Q: What surface does this minibinder cover? The target is a Kelch-like protein from Desmophyllum pertusum, possibly a single domain of it.

Target: MVTVVRGQIYAIEFNTSTEESTISRYNVELCSWETVLTSHQGCRVESCVVTAGNHLYVFGGKPPQASEYVAKAERFDTLENKWEEIADMQQARGCACGVATQGKIFVARGRKENIFLPQTCEMYNVSTNDGNLLEA

Starting binder: MTRRQIVIVLLLKEGLSVVAPADKAGSSEEIIEIIRAAIREHADDPDVSRELRELLARVERPARR

A: It covers the target strand from Gln8 to Asn15 and nearby nonpolar side chains, including Trp33, Val49 and Leu56. The binder's first strand pairs with that strand through backbone hydrogen bonds. Its side chains alternate, so binder Val7 and Val9 face target Val49 and Leu56, while binder Ile8 faces target Trp33. All structures and binding effects here come from computation, not measurement.

Q: Does the L12V mutant bind less well than the starting baseline?

A: No, it is predicted to bind about as well. Leucine and valine both only graze target Arg6 and Gly7, so shortening this side chain probably costs little. The baseline stays.

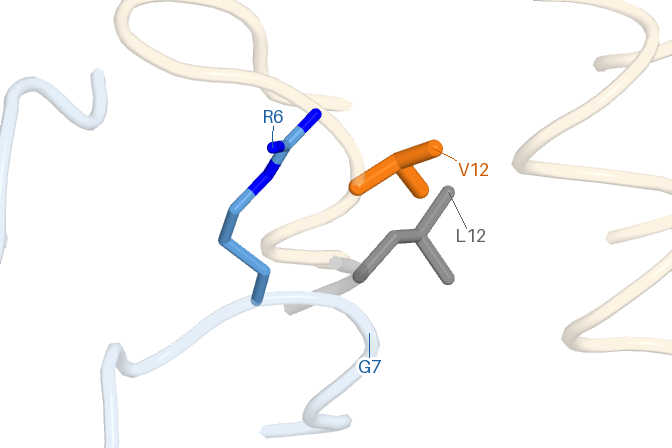
L12V beside target Arg6 and Gly7, with the old side chain gray, the new one orange and target residues blue. These views use one predicted model apiece and draw its polar contacts as dashes; the discussion ignores those that don't recur across predictions.

Q: What does Q5E do to target engagement?

A: Probably nothing, and it is not kept. Like glutamine, the similarly shaped glutamate pairs with the backbone of target Phe14, rests against Phe14 and Val45, and hydrogen-bonds to the Glu46 backbone.

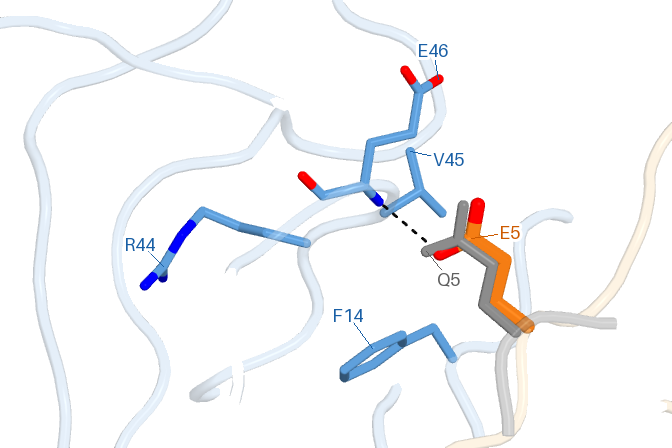
Q5E with target Phe14, Arg44, Val45 and Glu46.

Q: Does S17G improve binding?

A: Yes, predicted binding improves, and S17G enters the baseline. Ser17, in the binder's second strand, hydrogen-bonds to target Thr51, whereas glycine hardly reaches it. The contacts do not explain the gain.

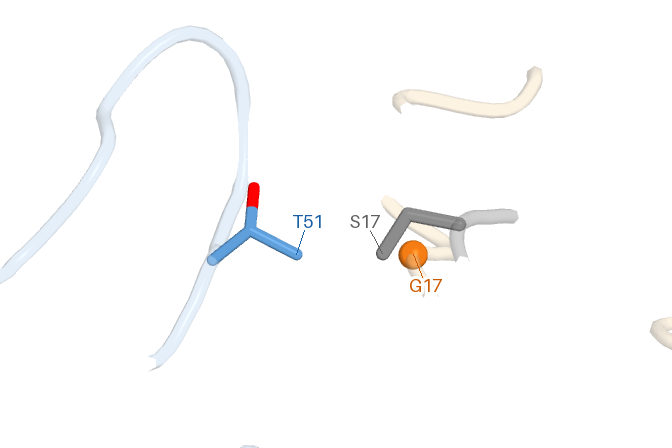
S17G beside target Thr51.

Q: Does binding get worse or better with I8F and L12Q?

A: Worse, most likely, so both are dropped. Binder Ile8 lies against target Ala11 and Trp33, but Phe8 takes over its neighbor's place by target Tyr10, Thr51 and Leu56. The strand pairing slips by a residue, and binder Gln12 meets target Arg6. The ring may fit poorly in isoleucine's place, though neither mutation is isolated.

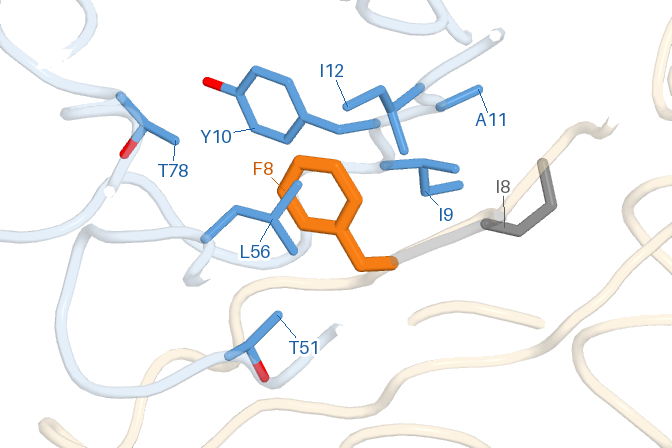
I8F with target Tyr10, Ala11, Thr51 and Leu56.

Q: Does the mutant with V9I and G15K bind less well than the baseline?

A: Yes, far less well in the prediction, which finds no reliable placement for it. In the baseline, binder Val9 sits against target Thr51 and Leu56, and the binder's loop residue Gly15 skims target Gly53. Crowding at position 9 or lost flexibility at 15 could be responsible.

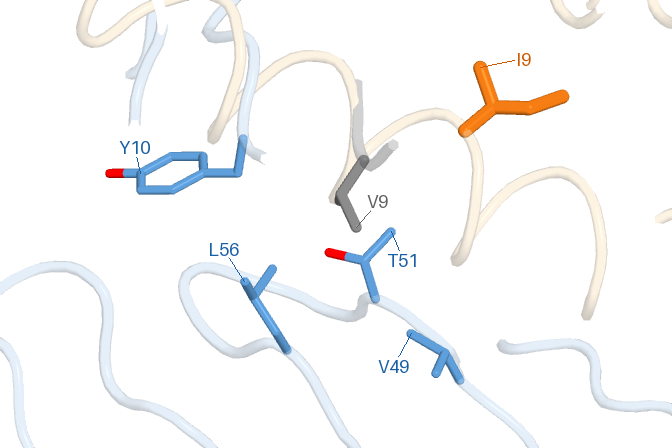
V9I overlaid on the baseline pose, with target Tyr10, Val49, Thr51 and Leu56.

Q: Predict the consequence of R4E, Q5L, L11E and I31L for engagement.

A: Probably weaker engagement. Binder position 4 loses its salt bridge to target Glu13, and position 5 its hydrogen bond to the target Glu46 backbone. Binder Glu11 still pairs with target Gln8, while Leu31, in the binder's first helix, adds target Ile9. The lost polar contacts may matter, as may a charge at position 11.

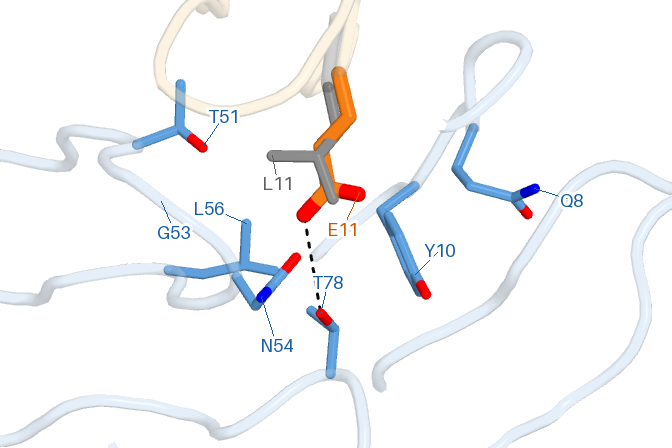
L11E with target Gln8, Tyr10, Asn54 and Leu56.

Q: Do R3N and V7Y improve binding?

A: Yes, according to the prediction, and both are carried forward. Binder Asn3 keeps arginine's backbone bonds to target Thr16. Binder Tyr7 retains valine's contacts with target Ile12 and Val49 and also reaches Phe14. Aromatic packing is a plausible reason, although the mutations arrive together.

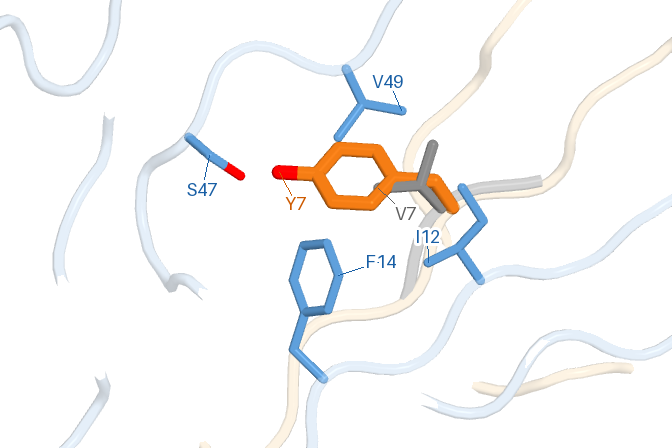
V7Y with target Ile12, Phe14, Ser47 and Val49.

Q: Is binding worse or better with I8K and K13D?

A: Far worse, most likely, with no dependable bound structure. Baseline Ile8 contacts target Ala11 and Trp33, and baseline Lys13 leans on target Val5. Lysine at 8 and the short, charged aspartate at 13 may both suit those nonpolar partners poorly.

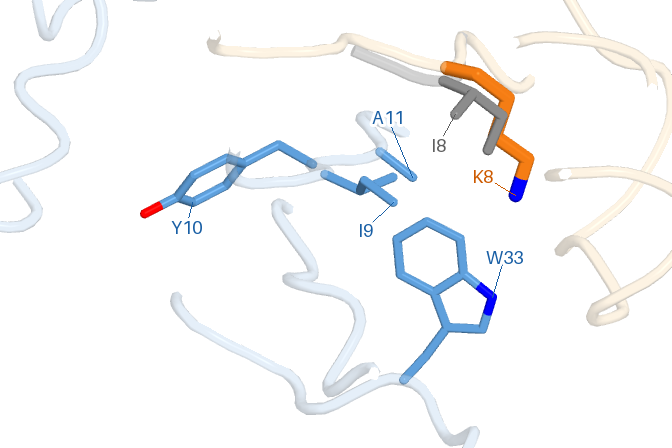
I8K with target Ile9, Tyr10, Ala11 and Trp33.

Q: Does the mutant with K13I and P62D bind less well?

A: Yes, it is predicted to bind far less well, and its position is uncertain. Binder Lys13 touches target Val5 in the baseline, while Pro62, in the binder's tail, brushes target Val28 and Glu29. Aspartate might repel that glutamate, but the contacts do not settle the cause.

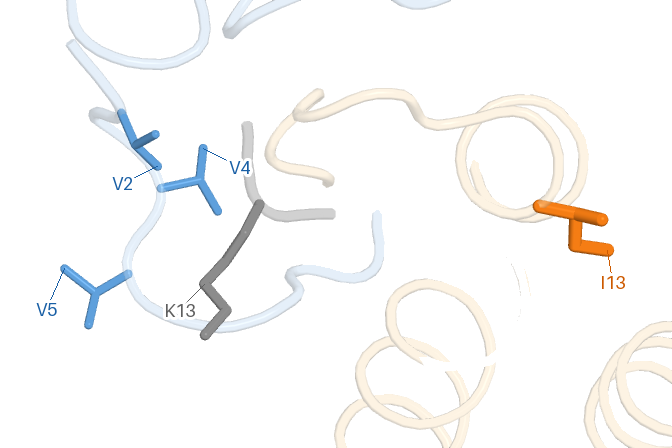
K13I overlaid on the baseline pose, with target Val2, Val4 and Val5.

Q: What follows for engagement from R4E, K13L, V18I and G26A?

A: Probably much weaker engagement, with no trustworthy pose. Binder Glu4 would face target Glu13 with a like charge, and alanine might distort the loop where binder Gly26 hydrogen-bonds to target Trp33. Binder Lys13, against target Val5, and binder Val18, just reaching target Thr51, change too, so the cause stays open.

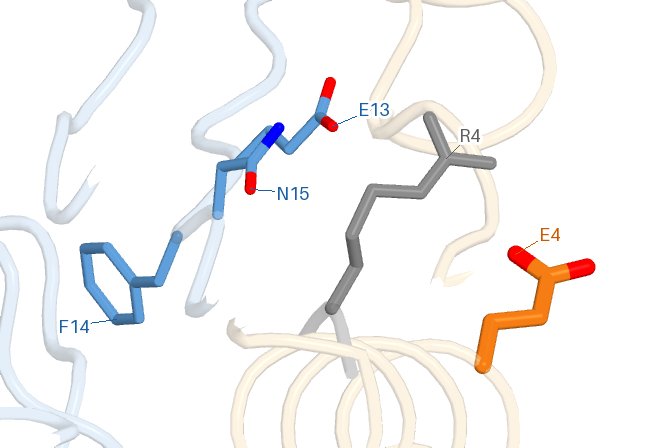
R4E overlaid on the baseline pose, with target Glu13, Phe14 and Asn15.

Q: Does Y7D improve binding?

A: No, it makes predicted binding far worse, and no convincing complex forms. This mutation alone replaces the ring lying against target Phe14 and Val49 with a small carboxylate. That probably sacrifices packing and puts a charge where shedding water is costly.

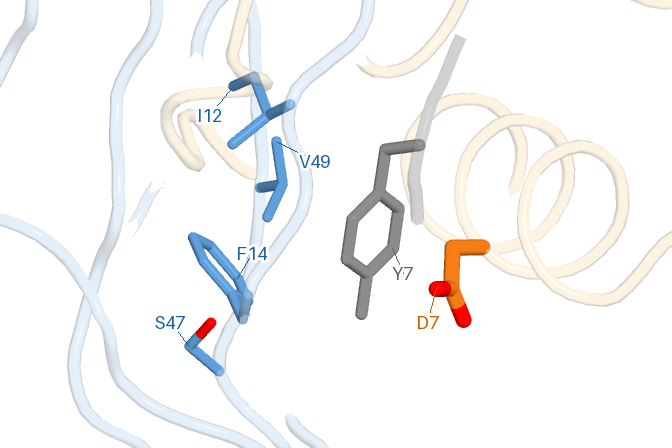
Y7D overlaid on the baseline pose, with target Ile12, Phe14, Ser47 and Val49.

Q: Can you tell me whether binding gets worse or better with T2P?

A: Better, most likely, and it joins the baseline. Binder Thr2 has no lasting target contact, and proline only grazes target Thr16. Elsewhere, binder Lys13 gains contact with target Arg6. Proline may stiffen the loop leading into the first strand, but its own contact explains little.

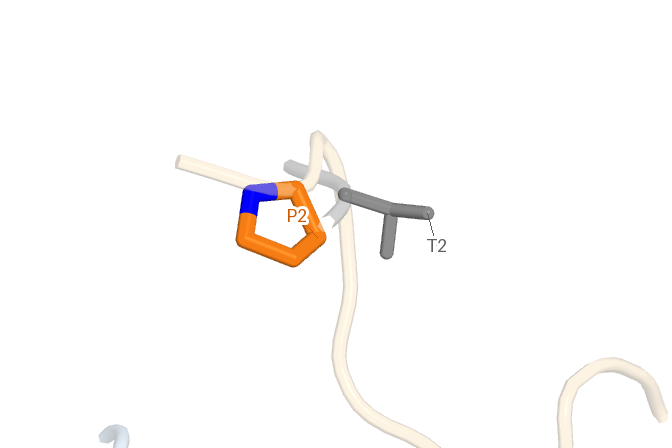
T2P, with no target residue near enough to draw.

Q: Does the mutant with Q5E, L10F, K13P and A25V bind less well?

A: No, it is predicted to bind better, and it becomes the baseline. Binder Pro13 adds target Val4 to lysine's partners, Val5 and Arg6. In a binder loop, Val25 reaches target Ala11 as well as Trp33. Binder Phe10 stays on target Ile9, and binder Glu5 keeps glutamine's contacts while resting on target Phe14. Since Q5E alone looks neutral earlier, wider nonpolar contact from the others is a reasonable guess.

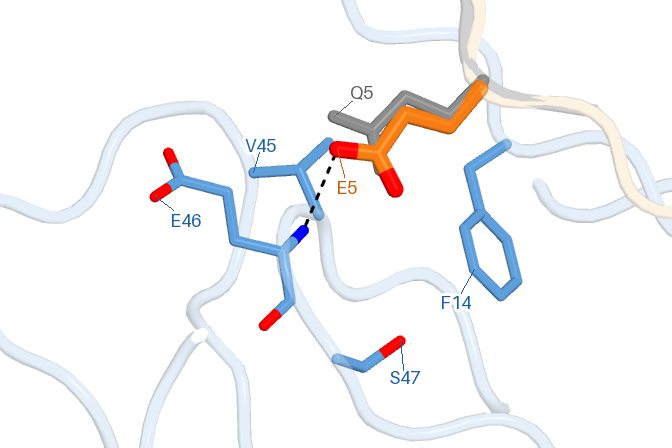
Q5E with target Phe14, Val45, Glu46 and Ser47.

Q: Predict the consequence of I31V for engagement.

A: Probably no change, so the binder keeps Ile31. Both side chains reach from the first helix to target Tyr26 and Trp33, suggesting that the extra carbon is dispensable.

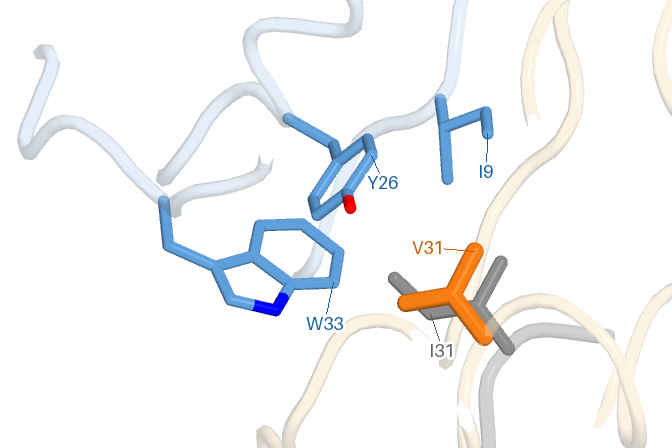
I31V with target Ile9, Tyr26 and Trp33.

Q: Does I6V improve binding?

A: No, it is predicted to be roughly neutral, and it is not adopted. Either residue lies against target Glu13, and both have the beta-branched shape that suits a strand.

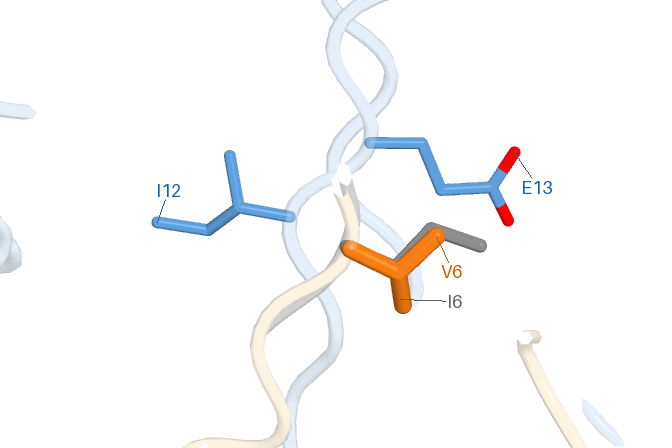
I6V beside target Ile12 and Glu13.

Q: Does binding get worse or better with Y7F, L11M, G15N and I31F?

A: Far worse, most likely, and the binder cannot be placed reliably. In the baseline, Tyr7 meets target Phe14 and Val49, and Leu11 nestles among target Tyr10, Asn54, Leu56 and Thr78. Binder Gly15 borders target Gly53, and binder Ile31 meets target Tyr26 and Trp33. Altered shape at 11, loss of glycine or bulk at 31 could each contribute.

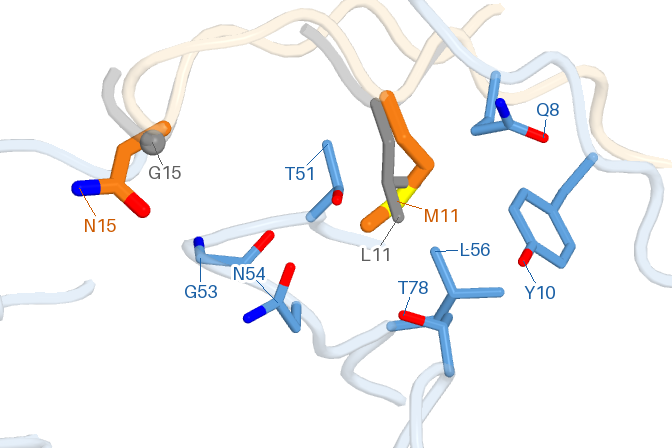
L11M and G15N with target Tyr10, Gly53, Asn54, Leu56 and Thr78.

Q: Does the mutant with Y7T, V9F, L11Y and V19L bind less well?

A: Yes, far less well by prediction, although the strand pairing survives. Binder Thr7 loses target Phe14 and Val49, binder Phe9 loses target Ile12, and binder Tyr11 trades target Leu56 for a hydrogen bond to the His55 backbone. In the binder's second strand, Leu19 keeps target Thr51 but loses Val49 and Val50. Backbone pairing apparently cannot make up for poorly fitting side chains.

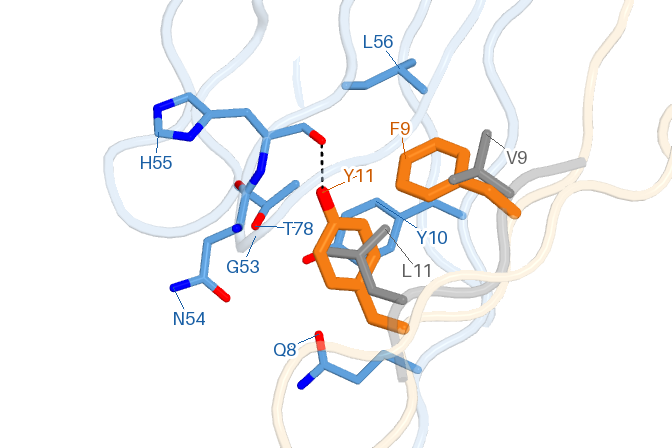
L11Y and V9F with target Tyr10, Asn54, His55, Leu56 and Thr78.

Q: What happens to engagement with E5I, L11N, P13K and V19T?

A: It probably becomes much weaker. Binder Ile5 loses the hydrogen bond to target Glu46, and binder Lys13 lets go of target Val4, Val5 and Arg6. Binder Asn11 and Thr19 gain hydrogen bonds to the target backbone at Gly53 and Val49, respectively, but position 11 loses its packing and position 19 retains only Val49. The new polar bonds seem a poor exchange.

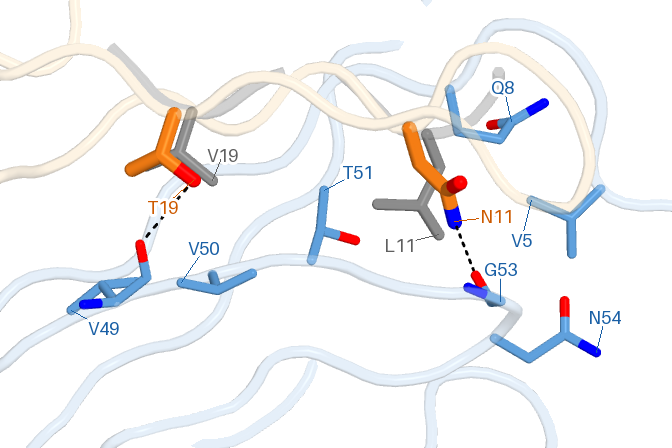
L11N and V19T with target Gln8, Val49, Val50, Thr51 and Gly53.

Q: Do Y7F, V18I, V25L and E54K improve binding?

A: No, the computed effect is roughly neutral, and the baseline stands. Binder Phe7 still covers target Phe14 and Val49, suggesting that tyrosine's hydroxyl is optional and that Y7F is not the main problem in the earlier combination. Binder Leu25 keeps target Trp33 while swapping Ala11 for Glu13. Binder positions 18 and 54 have little or no target contact either way.

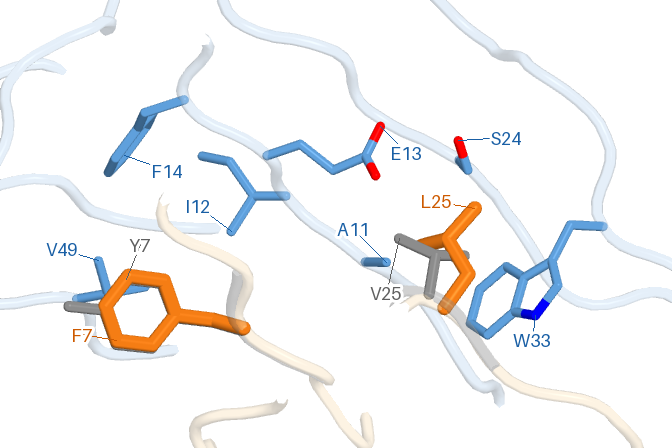
Y7F and V25L with target Ala11, Glu13, Phe14, Trp33 and Val49.

Q: Which design is best overall?

A: The one carrying T2P, R3N, Q5E, V7Y, L10F, K13P, S17G and A25V. It is predicted to bind far better than the start, with a confidently modelled interface.

Its sequence is: MPNREIYIVFLLPEGLGVVAPADKVGSSEEIIEIIRAAIREHADDPDVSRELRELLARVERPARR

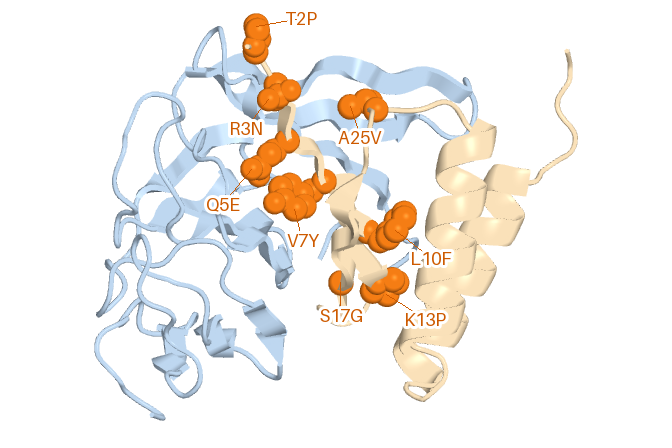
The whole final complex, with the target pale blue, the binder pale orange and side chains that differ from the start as orange spheres.

Q: What does this target want from a binder?

A: The predictions favor a strand whose positions 3, 5, 7, 9 and 11 pair with target Thr16, Phe14, Ile12, Tyr10 and Gln8. On one face, they favor an aromatic ring at 7 against target Phe14 and Val49, valine at 9 and leucine at 11 around target Leu56, and valine at 19 alongside. On the other, they favor moderately sized aliphatic residues at 8, 25 and 31 around target Trp33, and arginine at 4 opposite target Glu13. Glutamine or glutamate serves at binder position 5. Proline at 2 and glycine at 17 each help alone, while proline at 13 belongs to a favorable combination.

The clearest thing to avoid is aspartate at 7. The predictions also disfavor mutants with charged or small polar residues at 8 or 11, larger side chains at 8 or 9, glutamate at 4, or a replacement for binder Gly15. Those warnings come from combined mutations, so each is less certain individually.